# Shaping a minibinder against CheW

The target is CheW from Pigmentibacter, a chemotaxis protein of the family that couples receptors to the kinase CheA. The binding site is a hydrophobic patch formed by strands and a neighboring helix, bordered by largely polar loops. All structures and binding outcomes here are computed, and none comes from an assay.

Target sequence: MEEVNHFLTFSLNNLIFAVPLNFVERVFRSVEITEQPLASKNIKGVINIHGKVIQVFDIRKLLNLPEKDLSIYDQFILGNGKKPICLWVDTVHDVIQRTKVQITESEIITSEKDILNGMMNFKQGVIFFIEPNCFFN

Starting 71-residue minibinder: SKKGLKKLFIGLLRDLAFLMTRLAELEERLENGDEESENSEEKEEEMAGIRPLIPGIIEDLKEVFKMIKSQ

Modelled complex:
């Protein structure tokens, strides 16, 4: 029996990425990030959500994508793996479905620390799939 | 090597991001009514140079992905 998986798509630098929908708790517009001088390499800083301090992960830095400044038009994805974490993205788009067969064909070979685990043709472009475990190293 | 292929993949990803961002910037400027400025022809020519590169980079990404998986 094929298992259907749902993914939330979003853009970074006009590329399209996806994370499993079951990782996602909430999407909201960016707020000011409190930068910390000794933050981990791929952490932009922290934000306060209902009294909780949540780390903001910078996927662009992890993937060596072109840098940009935080914009009021950017969006955050609050996700929950080992702990709550917030992803800084450009724009959140749609939820898409993949079957188990499509996931296997799209799988990228990763080292234990690589974050991309697949790519899939979509319309006139491609979607890059991210494994959320990489946010908690 | 597999490490070399992964570096190539990331580099191609960065190149694609750069070109897609530039293309989006040019398209936005033309939509905002700058079509009759003397810069309009330069923007159209730059976009015409960028658009054909996108499918090739995507195919290169797919090919490198397959090579990584075959190792």
């Amino acid at each position: 029996m094929e298992e259907v998986n749902h993914f939330l798509t979003f853009s970074l630098n006009n590329l399209i990425f996806a994370v499993p929908l079951n990782f996602v708790e909430r999407v909201f517009r960016s707020v000011e990030i409190t930068e910390q001088p000794l933050a981990s390499k791929n952490i932009k800083g922290v934000i306060n959500i209902h009294g909780k301090v949540i780390q903001v992960f910078d996927i662009r830095k992890l993937l060596n994508l072109p840098e940009k400044d935080l914009s009021i038009y950017d969006q955050f994805i609050l996700g929950n793996g080992k702990k709550p974490i917030c992803l800084w993205v450009d724009t959140v788009h749609d939820v898409i479905q993949r079957t188990k067969v499509q996931i296997t064909e799209s799988e990228i070979i990763t080292s234990e620390k690589d974050i991309l685990n697949g790519m899939m043709n979509f319309k006139q472009g491609v979607i890059f799939f991210i494994e959320p475990n990489c946010f908690f190293n | 090597s597999k490490k070399g292929l992964k570096k190539l993949f990331i580099g191609l990803l960065r190149d694609l991001a750069f070109l897609m961002t530039r293309l989006a910037e040019l398209e936005e400027r033309l939509e905002n009514g700058d079509e009759e400025s003397e810069n309009s022809e330069e923007k159209e020519e730059e976009m015409a140079g960028i658009r054909p590169l996108i499918p090739g980079i995507i195919e290169d990404l797919k090919e490198v992905f397959k090579m990584i998986k075959s190792q």

At the start, binder helix 1 lies against target L15, L63, L65, P66 and F128, while helix 2 reaches target I108, M119, N121 and F128. Each variant is made from and compared with the baseline, the best design so far.

## 1. K62F

Problem: Would dropping K62F from the panel mean missing a better binder?

Solution: Yes, it is predicted to bind better and becomes the baseline. On helix 2, lysine's hydrogen bond to target N121 gives way to a ring resting against target M119, M120, N121 and V126. Binder L61 also gains contact with target M119. This largely nonpolar strand surface probably rewards hydrophobic coverage more than a polar link.

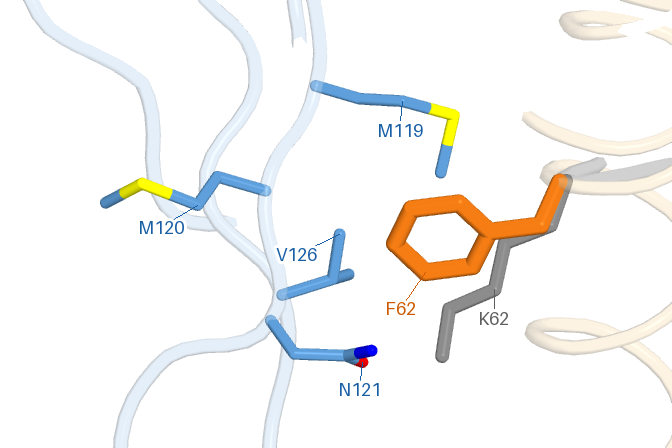
K62F beside target M119, M120, N121 and V126, with the old side chain gray, the new one orange and target residues blue. Here and below, any dashes link polar atoms that lie close in one sampled model; a bond that most other predictions lack is treated as absent in the text.

## 2. M20Q

Problem: Would you expect M20Q to loosen the binder's hold?

Solution: No, the predicted hold is about the same, and the baseline stays. Methionine on helix 1 touches target N14 and L15, while the more polar glutamine keeps only N14. Reaching L15 from here appears dispensable.

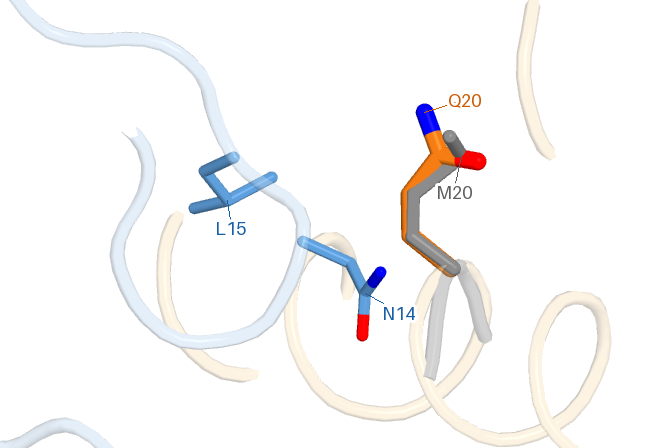
M20Q near target N14 and L15.

## 3. L61F

Problem: Is it correct that L61F outperforms the baseline?

Solution: No, it is predicted to bind far worse and is discarded. Both side chains on helix 2 meet target M119 and F128, so the contacts do not explain the drop. The ring may be too bulky for leucine's space.

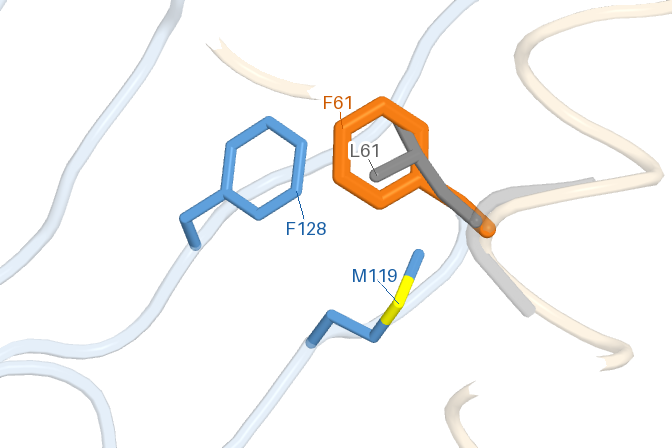
L61F beside target M119 and F128.

## 4. F65L

Problem: How does F65L bind compared with the baseline?

Solution: Predicted binding is much the same, so F65 stays. Leucine on helix 2 gives up target S106 and E107 but retains I108 and M119, suggesting that these hydrophobic partners matter more.

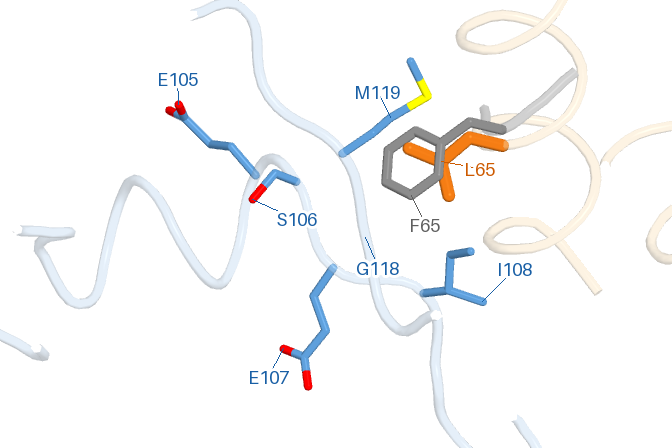
F65L with target S106, E107, I108 and M119.

## 5. L13E/R14H

Problem: Does L13E/R14H gain or lose affinity?

Solution: It loses much predicted affinity and is discarded. In the baseline's helix 1, L13 nestles against target L15, L65 and F128, while R14 hydrogen-bonds to the target N64 backbone and touches P66. The variant has no reliable bound arrangement. Burying glutamate's charge is probably costly, and histidine lacks arginine's reach, but their effects cannot be separated.

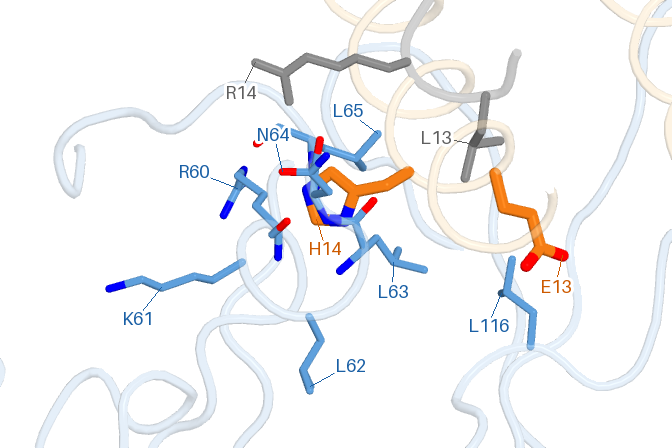
L13E/R14H overlaid on the baseline pose, near target L63, N64 and L65.

## 6. L13Q/A17R

Problem: If I drop L13Q/A17R, do I miss a better binder?

Solution: No, drop it; predicted binding declines steeply. Binder L13 and A17 both meet target L15 in the baseline, whereas the variant cannot be placed with confidence. Another polar replacement for L13 may suit the hydrophobic patch poorly, though arginine could also crowd alanine's small space.

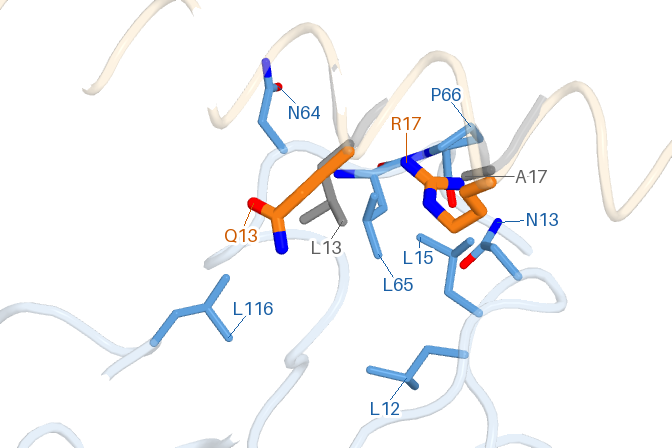
L13Q/A17R overlaid on the baseline pose, near target L15, L65 and P66.

## 7. F65Y

Problem: Would you expect F65Y to loosen the hold on CheW?

Solution: No, the modelled hold is essentially unchanged, and F65 stays. Tyrosine keeps contact with target I108 and M119 and adds hydrogen bonds to the target backbone at S106, I108 and G118. These may only repay the cost of stripping water from the polar groups.

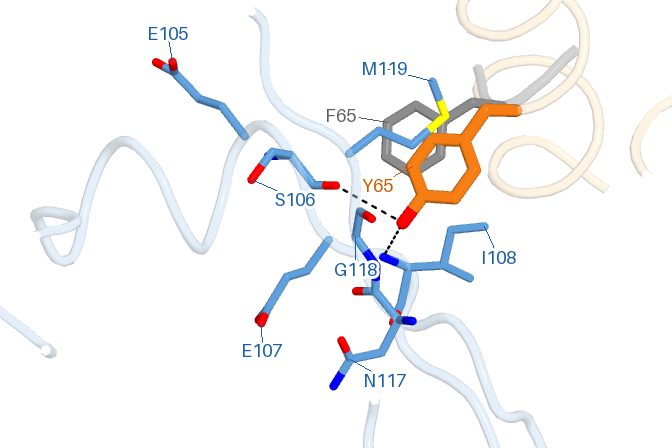
F65Y with target S106, I108, G118 and M119.

## 8. T21Q

Problem: Is it fair to say that T21Q outperforms the baseline?

Solution: No, predicted binding is on par, so T21 stays. Threonine on helix 1 hydrogen-bonds to target N14 and the N13 backbone, while glutamine merely grazes N14. Those bonds seem to contribute little, perhaps because water can replace them.

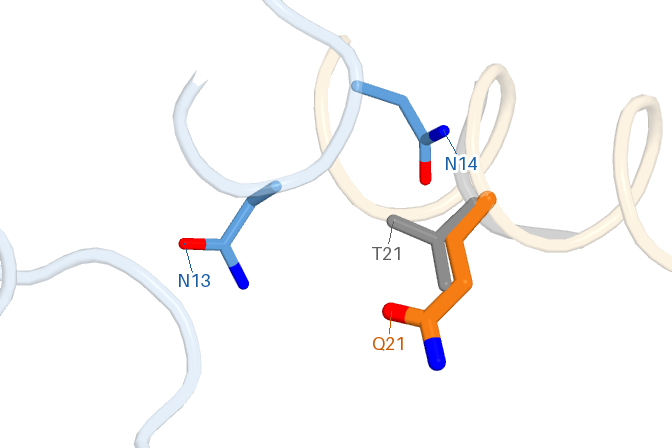
T21Q beside target N13 and N14.

## 9. T21I/F65Y

Problem: How does T21I/F65Y compare with the baseline?

Solution: It is predicted to bind more weakly and is set aside. Isoleucine trades threonine's hydrogen bonds for contact with target N13 and P66, while tyrosine bonds to the target backbone at E105, S106 and E107. F65Y alone is neutral, which points to isoleucine or the combination. Lost bonds are an incomplete explanation, since T21Q sheds them harmlessly.

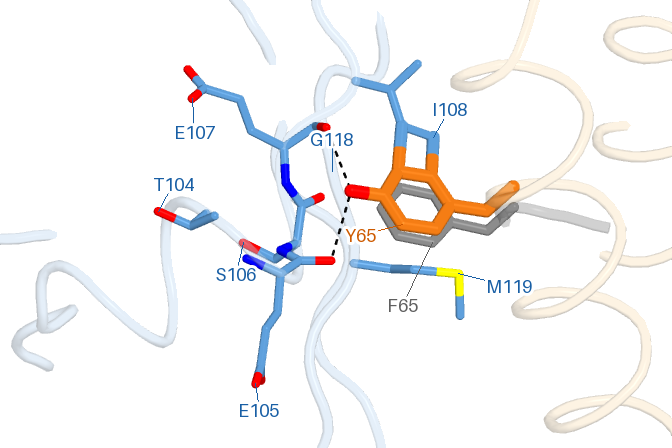
The F65Y change with target E105, S106, E107, I108 and M119.

## 10. R29M

Problem: Does R29M gain or lose affinity for CheW?

Solution: It gains predicted affinity and becomes the baseline. Neither residue at this helix 1 position steadily touches the target. Elsewhere, binder I58 picks up target G125, and binder L61 loses target M119. The helices may settle differently, but the contacts leave the gain unexplained.

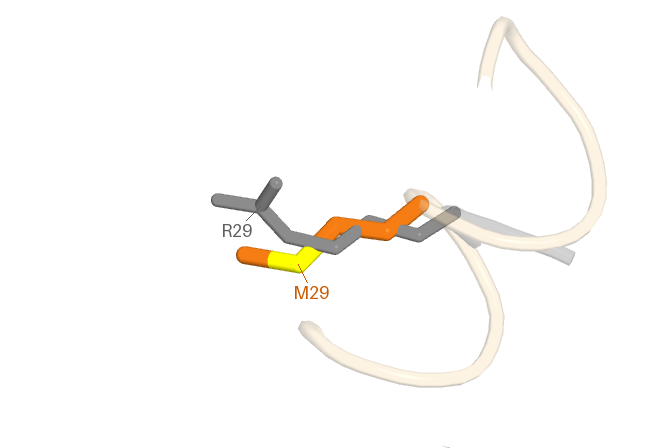
R29M, with no target residue near enough to draw.

## 11. L61F

Problem: With M29 in the binder, would dropping L61F mean missing a better design?

Solution: No, drop it; predicted binding again falls sharply. Leucine now touches only target F128, and phenylalanine adds target M119. Wider contact does not rescue the ring, consistent with a poor steric fit.

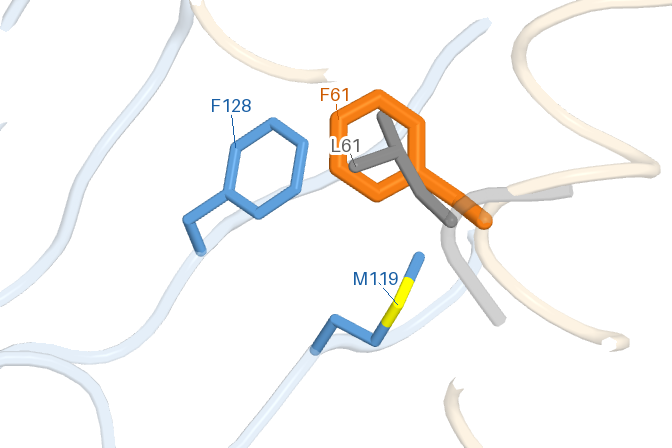
L61F near target M119 and F128.

## 12. L16Y/I58A

Problem: Would you expect L16Y/I58A to loosen the binder's grip?

Solution: Yes, the predicted grip loosens, and the baseline stands. Tyrosine on helix 1 keeps leucine's contacts with target L15 and F128 and adds V126. On helix 2, isoleucine rests against target G125 and V126, whereas alanine scarcely reaches V126. Lost packing, an awkward tyrosine or both could be responsible. Binder M20 also loses target L15.

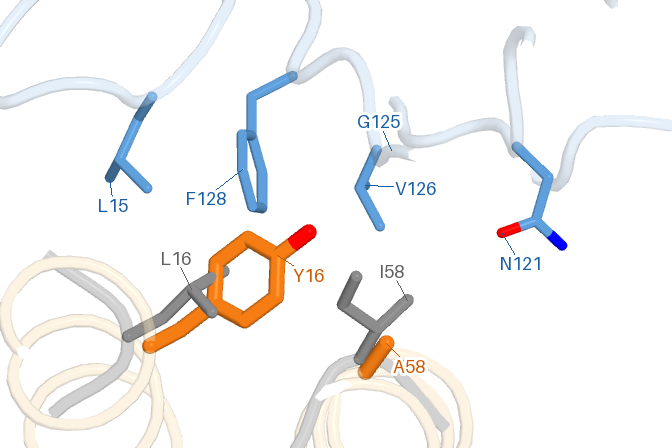
L16Y/I58A with target L15, G125, V126 and F128.

## 13. D15R/F18I

Problem: Is it correct that D15R/F18I outperforms the baseline?

Solution: Yes, it is predicted to bind better, and both helix 1 changes carry forward. Position 15 makes no lasting target contact with either charge, and position 18 touches target P66 before and after. Binder I58 loses target G125. These contacts do not account for the improvement.

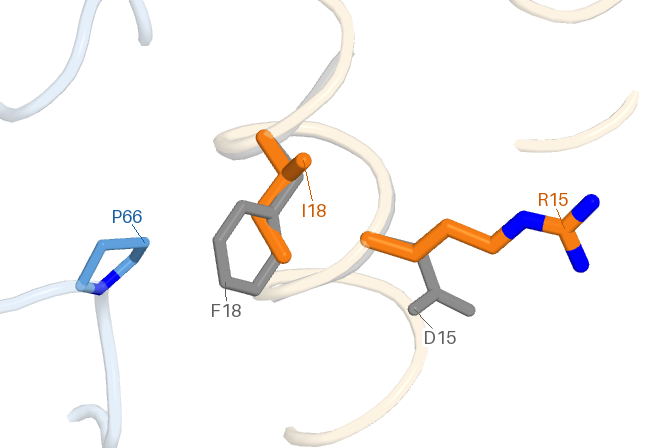
D15R/F18I with target P66.

## 14. F9M/I10R/G11S

Problem: How does F9M/I10R/G11S bind relative to the baseline?

Solution: It is predicted to bind more tightly and becomes the baseline. On helix 1, methionine keeps target L116 but gives up phenylalanine's contacts with M119 and F128. Where isoleucine touches only target L63, arginine also meets N64, hydrogen-bonds to the L62 backbone and forms a salt bridge with D114. Serine brushes target N64, where glycine makes no steady contact.

Elsewhere, binder K6 loses its salt bridge to target D114, binder L13 gains target F17, and binder F62 and F65 lose target V126 and E107, respectively. Arginine's long, charged side chain plausibly suits the patch's polar rim, but no variant isolates it.

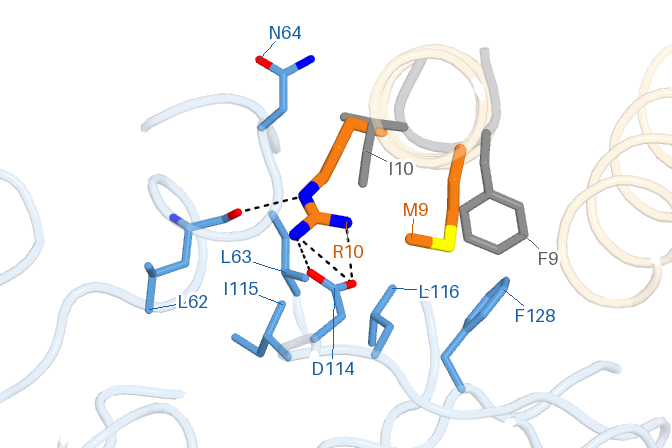
F9M and I10R with target L62, L63, N64, D114, L116 and F128.

## 15. R14V/F65I/I68V

Problem: Does R14V/F65I/I68V raise or lower affinity?

Solution: It greatly lowers predicted affinity and is discarded. In the baseline, R14 bonds to the target backbone at N64 and L65, F65 covers target I108, L116, G118, M119 and F128, and I68 touches target E112. No trustworthy pose emerges for the variant. Valine cannot make arginine's side-chain hydrogen bonds, and all three replacements are smaller and beta-branched, so packing and helix stability may also suffer.

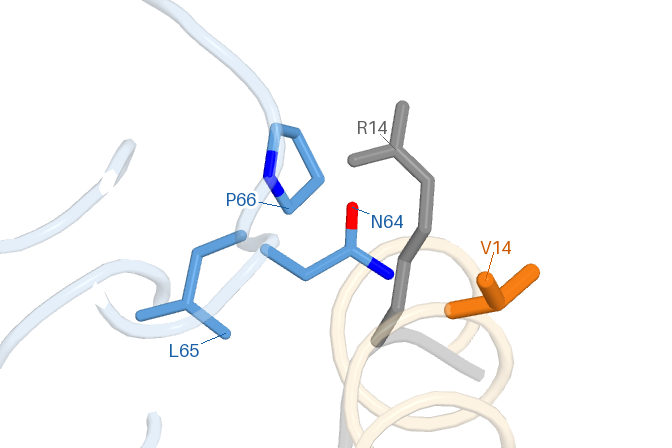
The R14V change overlaid on the baseline pose, near target N64, L65 and P66.

## 16. K66R

Problem: Would leaving out K66R mean missing a better binder?

Solution: No, it is predicted to bind about equally, so K66 stays. Both long, positive side chains lean from helix 2 onto target I108, apparently doing the same job.

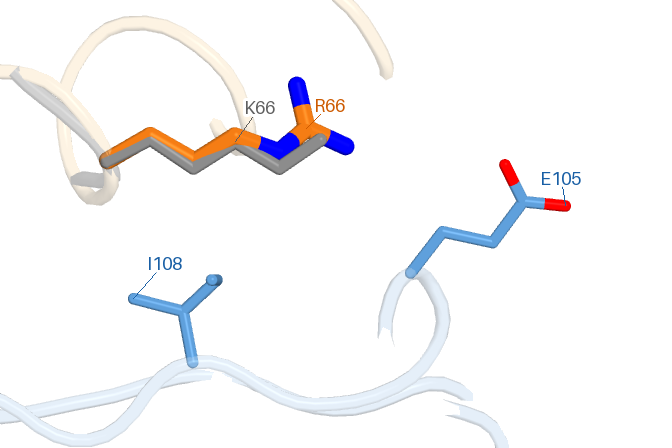
K66R near target E105 and I108.

## What CheW wants from a binder

The best design carries F9M/I10R/G11S/D15R/F18I/R29M/K62F. It has a confidently modelled interface and is predicted to bind far better than the start.

Final sequence: SKKGLKKLMRSLLRRLAILMTRLAELEEMLENGDEESENSEEKEEEMAGIRPLIPGIIEDLFEVFKMIKSQ

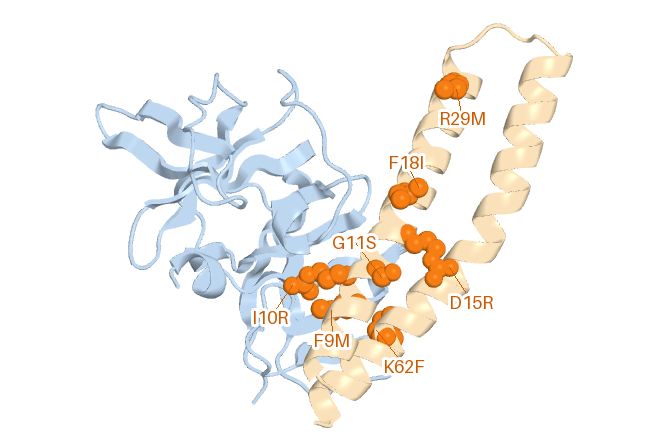
The final complex, with the target pale blue, the binder pale orange and side chains that differ from the start as orange spheres.

The predictions favor a hydrophobic center: binder L13, L16 and A17 around target L15, binder I58 and L61 at target V126 and F128, and phenylalanine at position 62 over the strands. Binder position 65 accepts phenylalanine, leucine or tyrosine as single changes. At the rim, the favored design uses R10 and R14 to bond to the target backbone, with R10 also pairing with target D114. Binder positions 20 and 21 tolerate glutamine, and positions off the interface, such as 29, can still matter.

The predictions argue most directly against phenylalanine at binder position 61. On the less certain evidence of combined changes, they also disfavor polar residues at 13, arginine at 17, tyrosine at 16, isoleucine at 21, and shorter side chains at 14 or 58.